# Editing a nanobody against a Caulobacter DUF6916 protein

The target was a DUF6916 family protein from Caulobacter, possibly just one domain of it.

Target sequence: MTKLLMREDFEPHIGKQFRFVGAEFSLPLDRIEGSGEQPPGYARPPFVLIFRGPKPGPVLPGGIYDVEVETGETFWIHVSPIQTMAADRQEYQSVMA

Starting nanobody, numbered sequentially along the chain: DVQLVESGGGSVQAGGSLRLSCAASGKTFDIVEMGWFRQAPGKEREGVAAGNKDTGETYYADSVKGRFTVSLDNAENTVYLQMNSLKPEDTALYYCAARDPFRRYRDGSGSFIYWGQGTQVTVSS

Computed backbone of the complex, before any changes:
């Protein structure tokens, strides 16, 4: 079993490009959302990765991807496009609950 | 669950101001964003303004920029909407809403899933 991913595994990579292997997309990690508290029944404090993409522009389809950070680190994550009230970008979330 | 309770609606003449409040109670840990939507009769519900609890970033519909200000009180789990320079076209039922990305939307929509009952705002000319 792989190690449970933690917020700390991604915090150094805020602002870095993540290459979505097989999808011809490279998106920066814009921010990480989550209170930092661990509610009962959670194995870790839940958090959400938010990636930023262009608008208008092609939209990365929802799915599970191998991703490579520009500095070489790799992860296997699910991402989905989401609606946002920000008019100037497409956003994508990866939920780590 | 989460309950959202709005207050502050009412009637005002054009050019006036109102301040809406919405308090969240219950399992609020996972709420990352709170905001306001509105629906006028015969129209689709539209986003008005929202604030992100973690970053403090705020967002506005173009129709309200410069007139409305959204703010969050994280300690009280409360979102406010200061509505200035009101116009008759702002007349609508205003809903408080909250986004919890950890609940249900497995297709990745990330939508606002908690909603208040709405508070009426009426702006007469």

Every structure and change in binding described here was computed, not measured.

## Mutant 1: G110→N

The binder's G110 sat in CDR3, with no assignable contacts because the starting design could not be docked reliably. G110→N was predicted to enhance affinity and became the running best. The asparagine only grazed target Q83, too little to explain the gain, though replacing a flexible glycine may have steadied the loop.

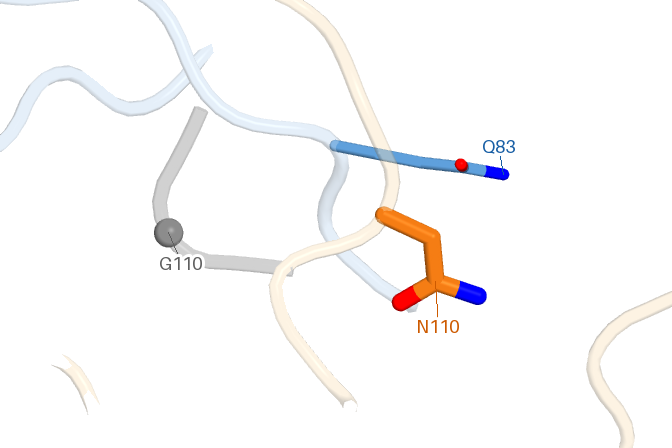
G110→N near target Q83, with the old binder overlaid on the new pose: old side chain gray, new one orange, target residues blue. Here and below, any dashes link polar atoms that lie close in one sampled model; the description keeps to bonds found in a majority of the models.

## Mutant 2: F112→I

The binder's F112, also in CDR3, had no consistent target contact. Binding was expected to be stronger than the running best's, and the edit was kept. The pose shifted, and I112 settled against target I82 while binder Y105 left it. Binder E33 gained a salt bridge to target R31 and packing on M85, despite nearing the negative E91. The smaller, branched side chain may have allowed better seating.

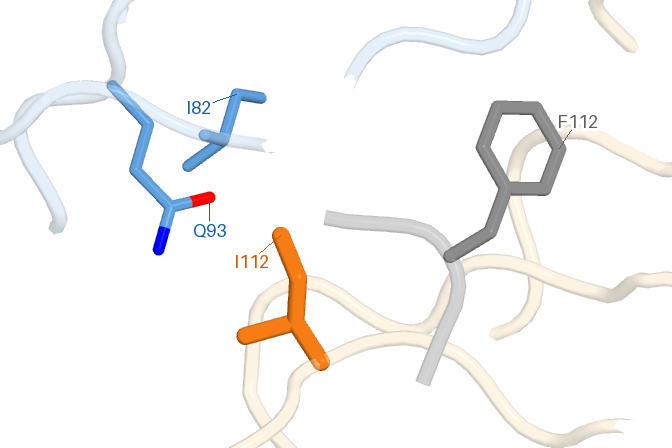
F112→I with target I82 and Q93, the old binder overlaid on the new pose.

## Mutant 3: F29→V + S109→P + I113→N

In CDR1, F29 rested on target S35 and E37. In CDR3, S109 had no lasting contact and I113 brushed target Q83. With all three edits, the binder was predicted to bind more tightly, so they were carried forward.

V29 kept only faint contact, P109 skimmed target S80 and I82, and N113 had no steady partner. Binder S111 now packed on target I82, and I112 moved to M85, while binder E33's salt bridge and Y105's packing on target V95 disappeared. Proline may have stiffened the loop, but no single edit could be credited.

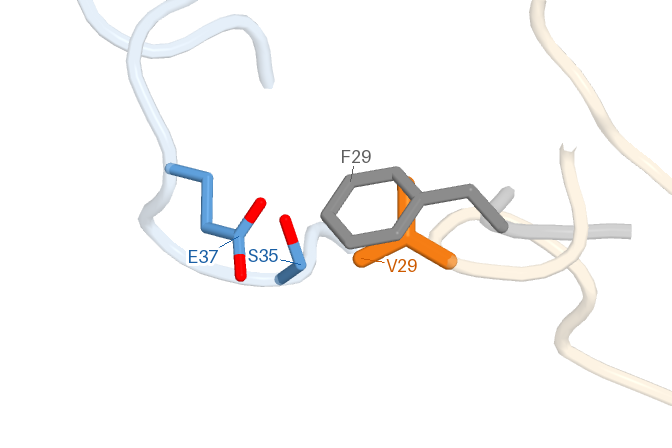
F29→V beside target S35 and E37.

## Mutant 4: E57→I

E57, in CDR2, formed a salt bridge with target R89. On its own, E57→I appeared to disfavor binding in the model and was dropped. Isoleucine found no steady partner, and binder Y59 lost its packing on target M85. The charge pair probably helped hold this part of CDR2 in place.

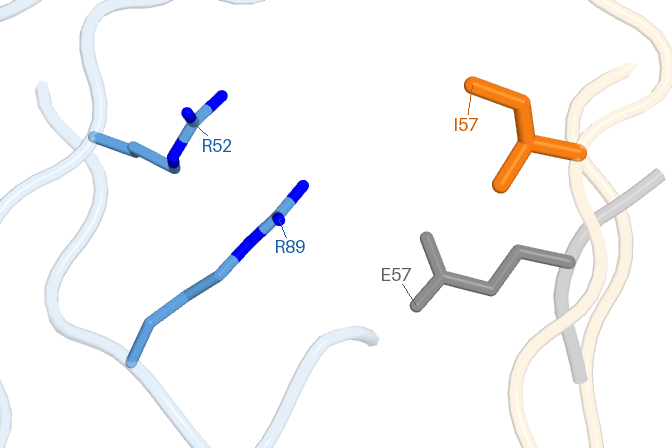
E57→I with target R52 and R89.

## Mutant 5: Y59→D

Y59, in CDR2, lay against target M85 and A86. Predicted affinity diminished versus the running best. D59 took over the salt bridge to target R89 from binder E57, and binder N52 and D54 gained hydrogen bonds to target E33 and the G34 backbone, respectively. These apparently could not repay the loss of the ring's broad packing surface.

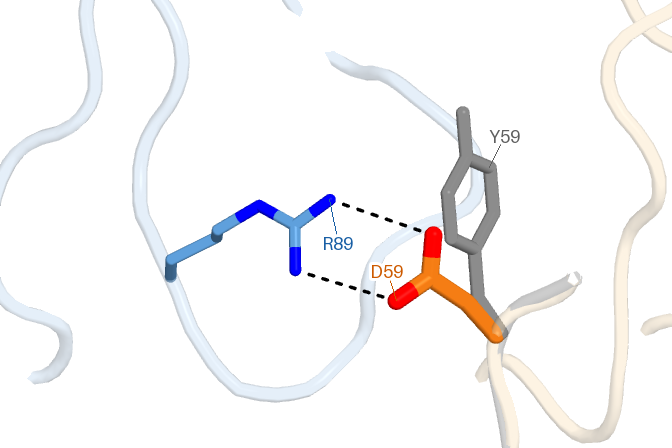
Y59→D with target R89, the old binder overlaid on the new pose.

## Mutant 6: V32→I

V32, in CDR1, packed against target E33. The computed verdict on V32→I was reduced binding. Isoleucine kept that contact, and the same two hydrogen bonds from binder N52 and D54 appeared. However, the binder's E33 now lay near the target's E33. Repulsion may have contributed, but the contacts offered no clear explanation.

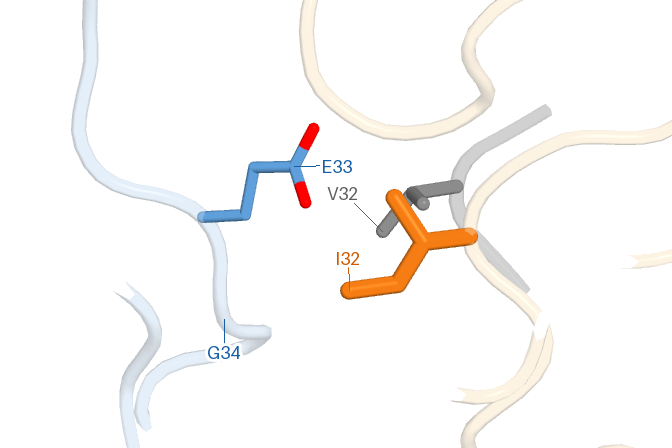
V32→I with target E33 and G34.

## Mutant 7: D54→V

D54, in CDR2, only brushed target E33 and G34. D54→V was an affinity-enhancing change in the model and joined the running best. Valine packed on target E33, binder N52 hydrogen-bonded to that glutamate, and binder T55 packed on target R31. Binder E33 also regained its bridge to R31. Removing a negative charge beside a target glutamate probably let the loop settle closer.

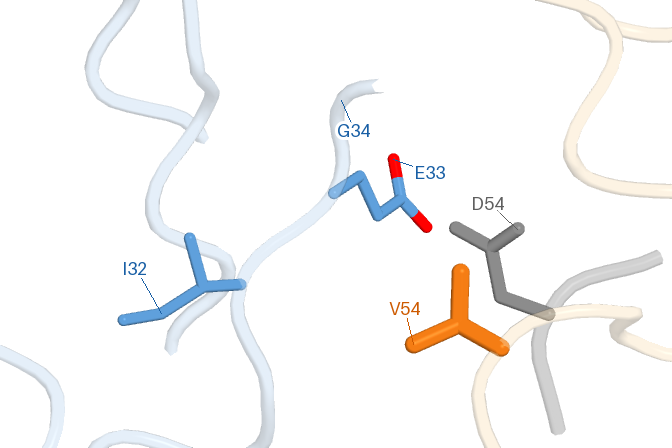
D54→V with target I32, E33 and G34.

## Mutant 8: N52→F + A98→K + P101→S

N52, in CDR2, hydrogen-bonded to target E33. In CDR3, A98 grazed target M85 and P101 packed on V48. Binding was expected to be far weaker than the running best's, and no reliable pose emerged. A lost hydrogen bond, a long charged side chain near M85 or a looser loop could each have been responsible.

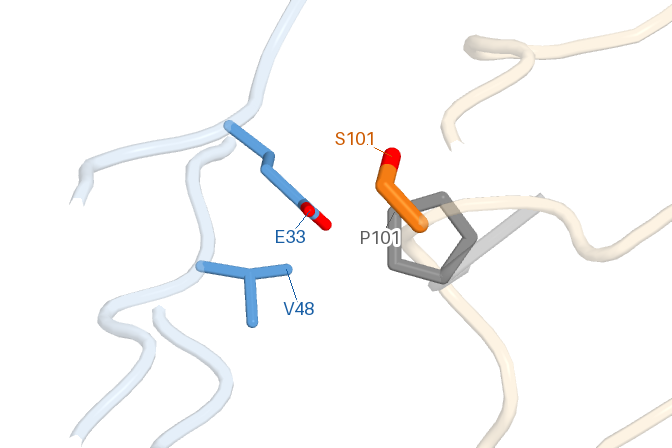
P101→S with target E33 and V48.

## Mutant 9: R104→Y

R104, in CDR3, had no stable contact with the target. With tyrosine there, the binder was predicted to bind about as before, and the running best stood. Y104 found no partner either, suggesting a position outside the interface. Binder E33's bridge to target R31 vanished without an evident penalty.

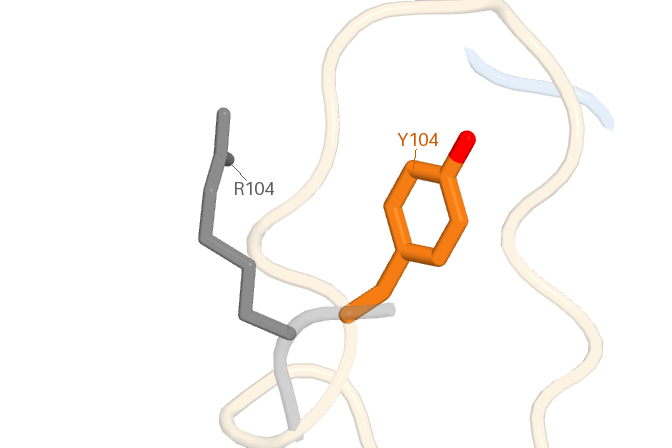
R104→Y, with no target residue close enough to draw.

## Mutant 10: I112→F

The binder's I112 packed on target M85, and this edit restored the starting residue. Taken alone, it appeared to disfavor predicted binding strongly. F112 still reached M85, and binder Y59 gained packing on target R89. But binder E33 lost its bridge to target R31, its hydrogen bond to the M85 backbone and its packing on M85. As in mutant 2, the bulky ring seemed to interfere with seating E33.

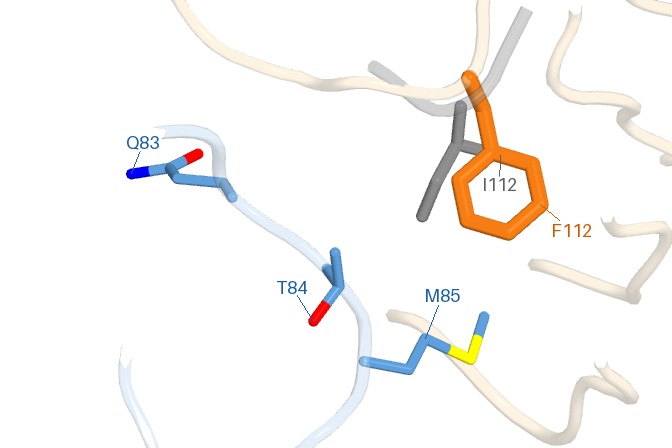
I112→F with target Q83, T84 and M85.

## Mutant 11: V29→D + N52→D + N110→R

Binder V29 lightly touched target S35 and E37, N52 hydrogen-bonded to target E33, and N110 grazed target Q83. Modelled affinity fell below the running best's. D29 lay near target E37 and D52 near target E33, both like-charge pairings. D52 bridged to target R31 as binder E33 let go, and R110 still only grazed Q83. Repulsion was a plausible cause, though the edits were not separated.

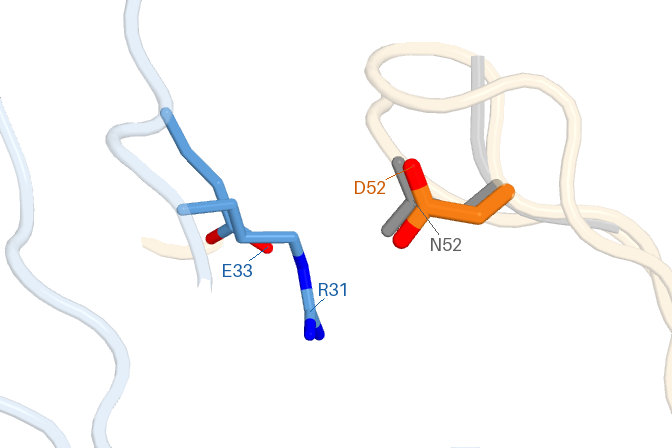
N52→D with target R31 and E33.

## Mutant 12: E33→Q

The binder's E33, in CDR1, bridged to target R31, hydrogen-bonded to the M85 backbone and packed on M85, with target E91 nearby. The computed verdict was sharply reduced binding. Q33 merely brushed target T84 and M85, and binder V54 came off target E33. Glutamine is nearly the same shape, so the carboxylate probably mattered. Since mutant 9 tolerated losing the salt bridge, the hydrogen bond and packing likely counted too.

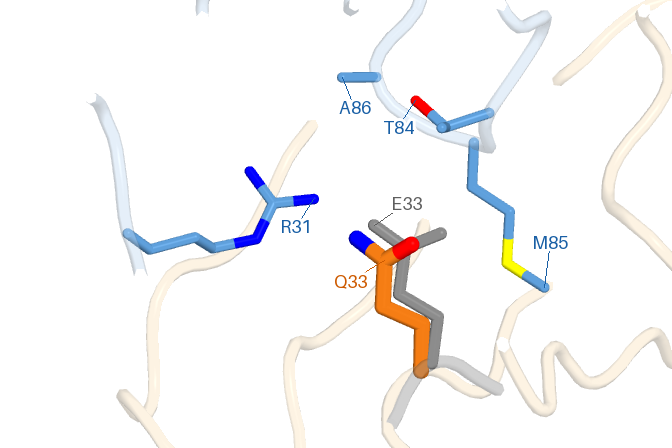
E33→Q with target R31, T84, M85 and A86.

## Mutant 13: F102→L + P109→V + S111→A

In CDR3, F102 covered target G34, P46, F47, V48 and V95. P109 skimmed target P81, I82 and Q83, and S111 hydrogen-bonded to the Q83 backbone through both its backbone and side chain. Together, the edits were predicted to reduce affinity greatly.

L102 reached only P46 and V48, and V109 grazed P81 and Q83. A111 packed on I82 without the hydrogen bonds, and binder T55 left target R31. The loss of both nonpolar coverage and polar anchoring probably hurt.

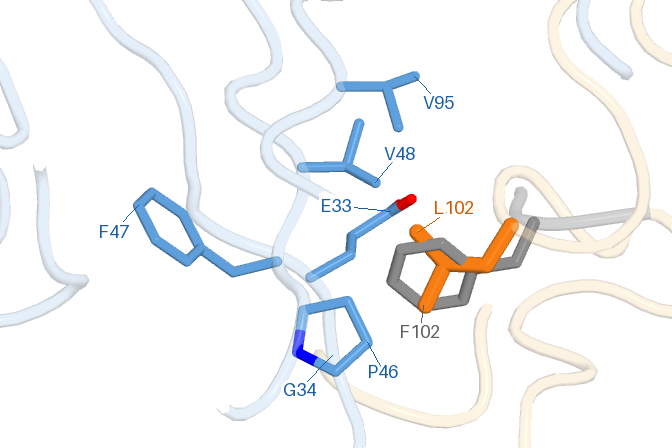
F102→L with target E33, G34, P46, F47, V48 and V95.

## Mutant 14: V32→W + G35→I + R99→M

In CDR1, V32 packed on target E33 and G35 grazed target M85. R99, in CDR3, bridged to target E33 and packed on T84, though close to the positive R31. Binding was expected to be much weaker than the running best's, and the variant could not be placed confidently. Crowding in CDR1, the lost charge pair or both might have been the cause.

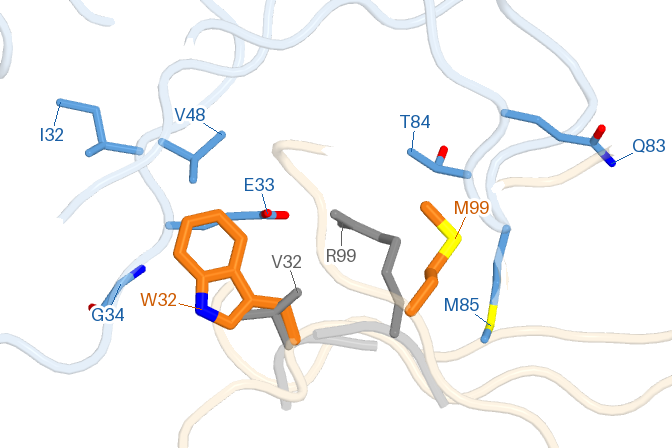
R99→M and V32→W with target I32, E33, G34, V48, Q83, T84 and M85, the variant overlaid on the earlier design's pose.

## Mutant 15: F102→L

This time only the binder's F102, spanning the target patch around F47, was changed. The binder was predicted to bind more loosely. Leucine again reached just target P46 and V48, and binder N52 lost its hydrogen bond to target E33. The flat ring seemed to fill this patch better. The drop was milder than in mutant 13, suggesting that P109→V, S111→A or both had added to that loss.

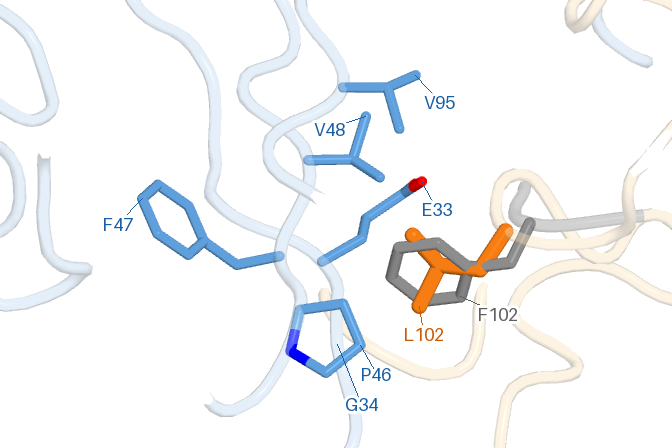
F102→L alone, with target E33, G34, P46, F47, V48 and V95.

## Mutant 16: E33→N

This edit replaced the binder glutamate that engaged target R31 and M85. Taken alone, it appeared to disfavor binding heavily in the model, leaving no trustworthy pose. Asparagine is both neutral and shorter, and with two amides faring poorly, the position probably needed its negative charge.

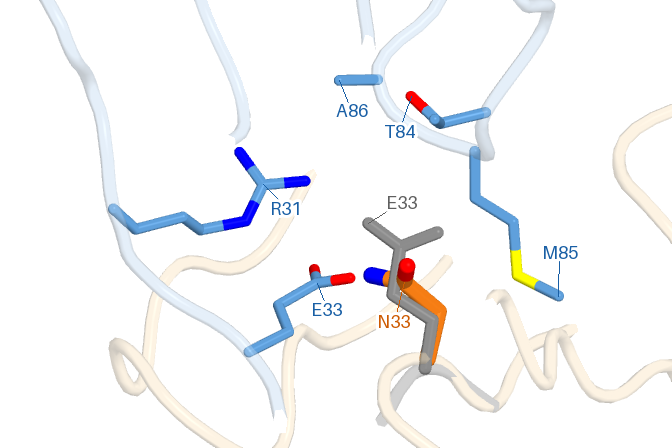
E33→N with target R31, E33, T84, M85 and A86, the variant overlaid on the earlier design's pose.

## What this target wants

The best design overall was mutant 7, carrying F29→V + D54→V + S109→P + G110→N + F112→I + I113→N. It was predicted to bind far better than the start, with moderate confidence in its interface.

Final sequence: DVQLVESGGGSVQAGGSLRLSCAASGKTVDIVEMGWFRQAPGKEREGVAAGNKVTGETYYADSVKGRFTVSLDNAENTVYLQMNSLKPEDTALYYCAARDPFRRYRDGPNSINYWGQGTQVTVSS

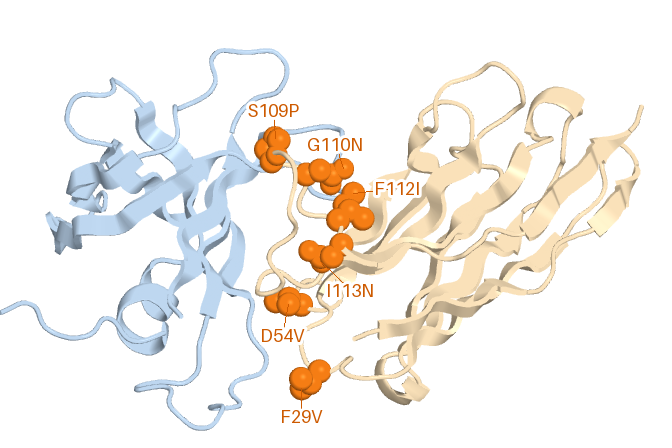
The final complex, target pale blue and binder pale orange, with side chains that differ from the start as orange spheres.

The predictions favored enclosing target M85 with binder E33, Y59 and I112, alongside framework F37 and CDR2's A50. Position 33 wanted glutamate, 59 its aromatic ring, and 112 isoleucine over phenylalanine. The nonpolar patch around target F47 and V48 preferred phenylalanine at binder 102, and target R89 favored an acid at 57.

Around target E33, the predictions favored valines at binder 32 and 54. Binder N52 and R99 supplied that glutamate's polar partners, and S111 held the target Q83 backbone, though these three were only edited in combinations.

The changes to avoid, by these predictions, were neutralizing binder E33 or E57, shrinking the rings at 59 or 102, enlarging 32 or 112, and probably placing acids beside target E33 or E37.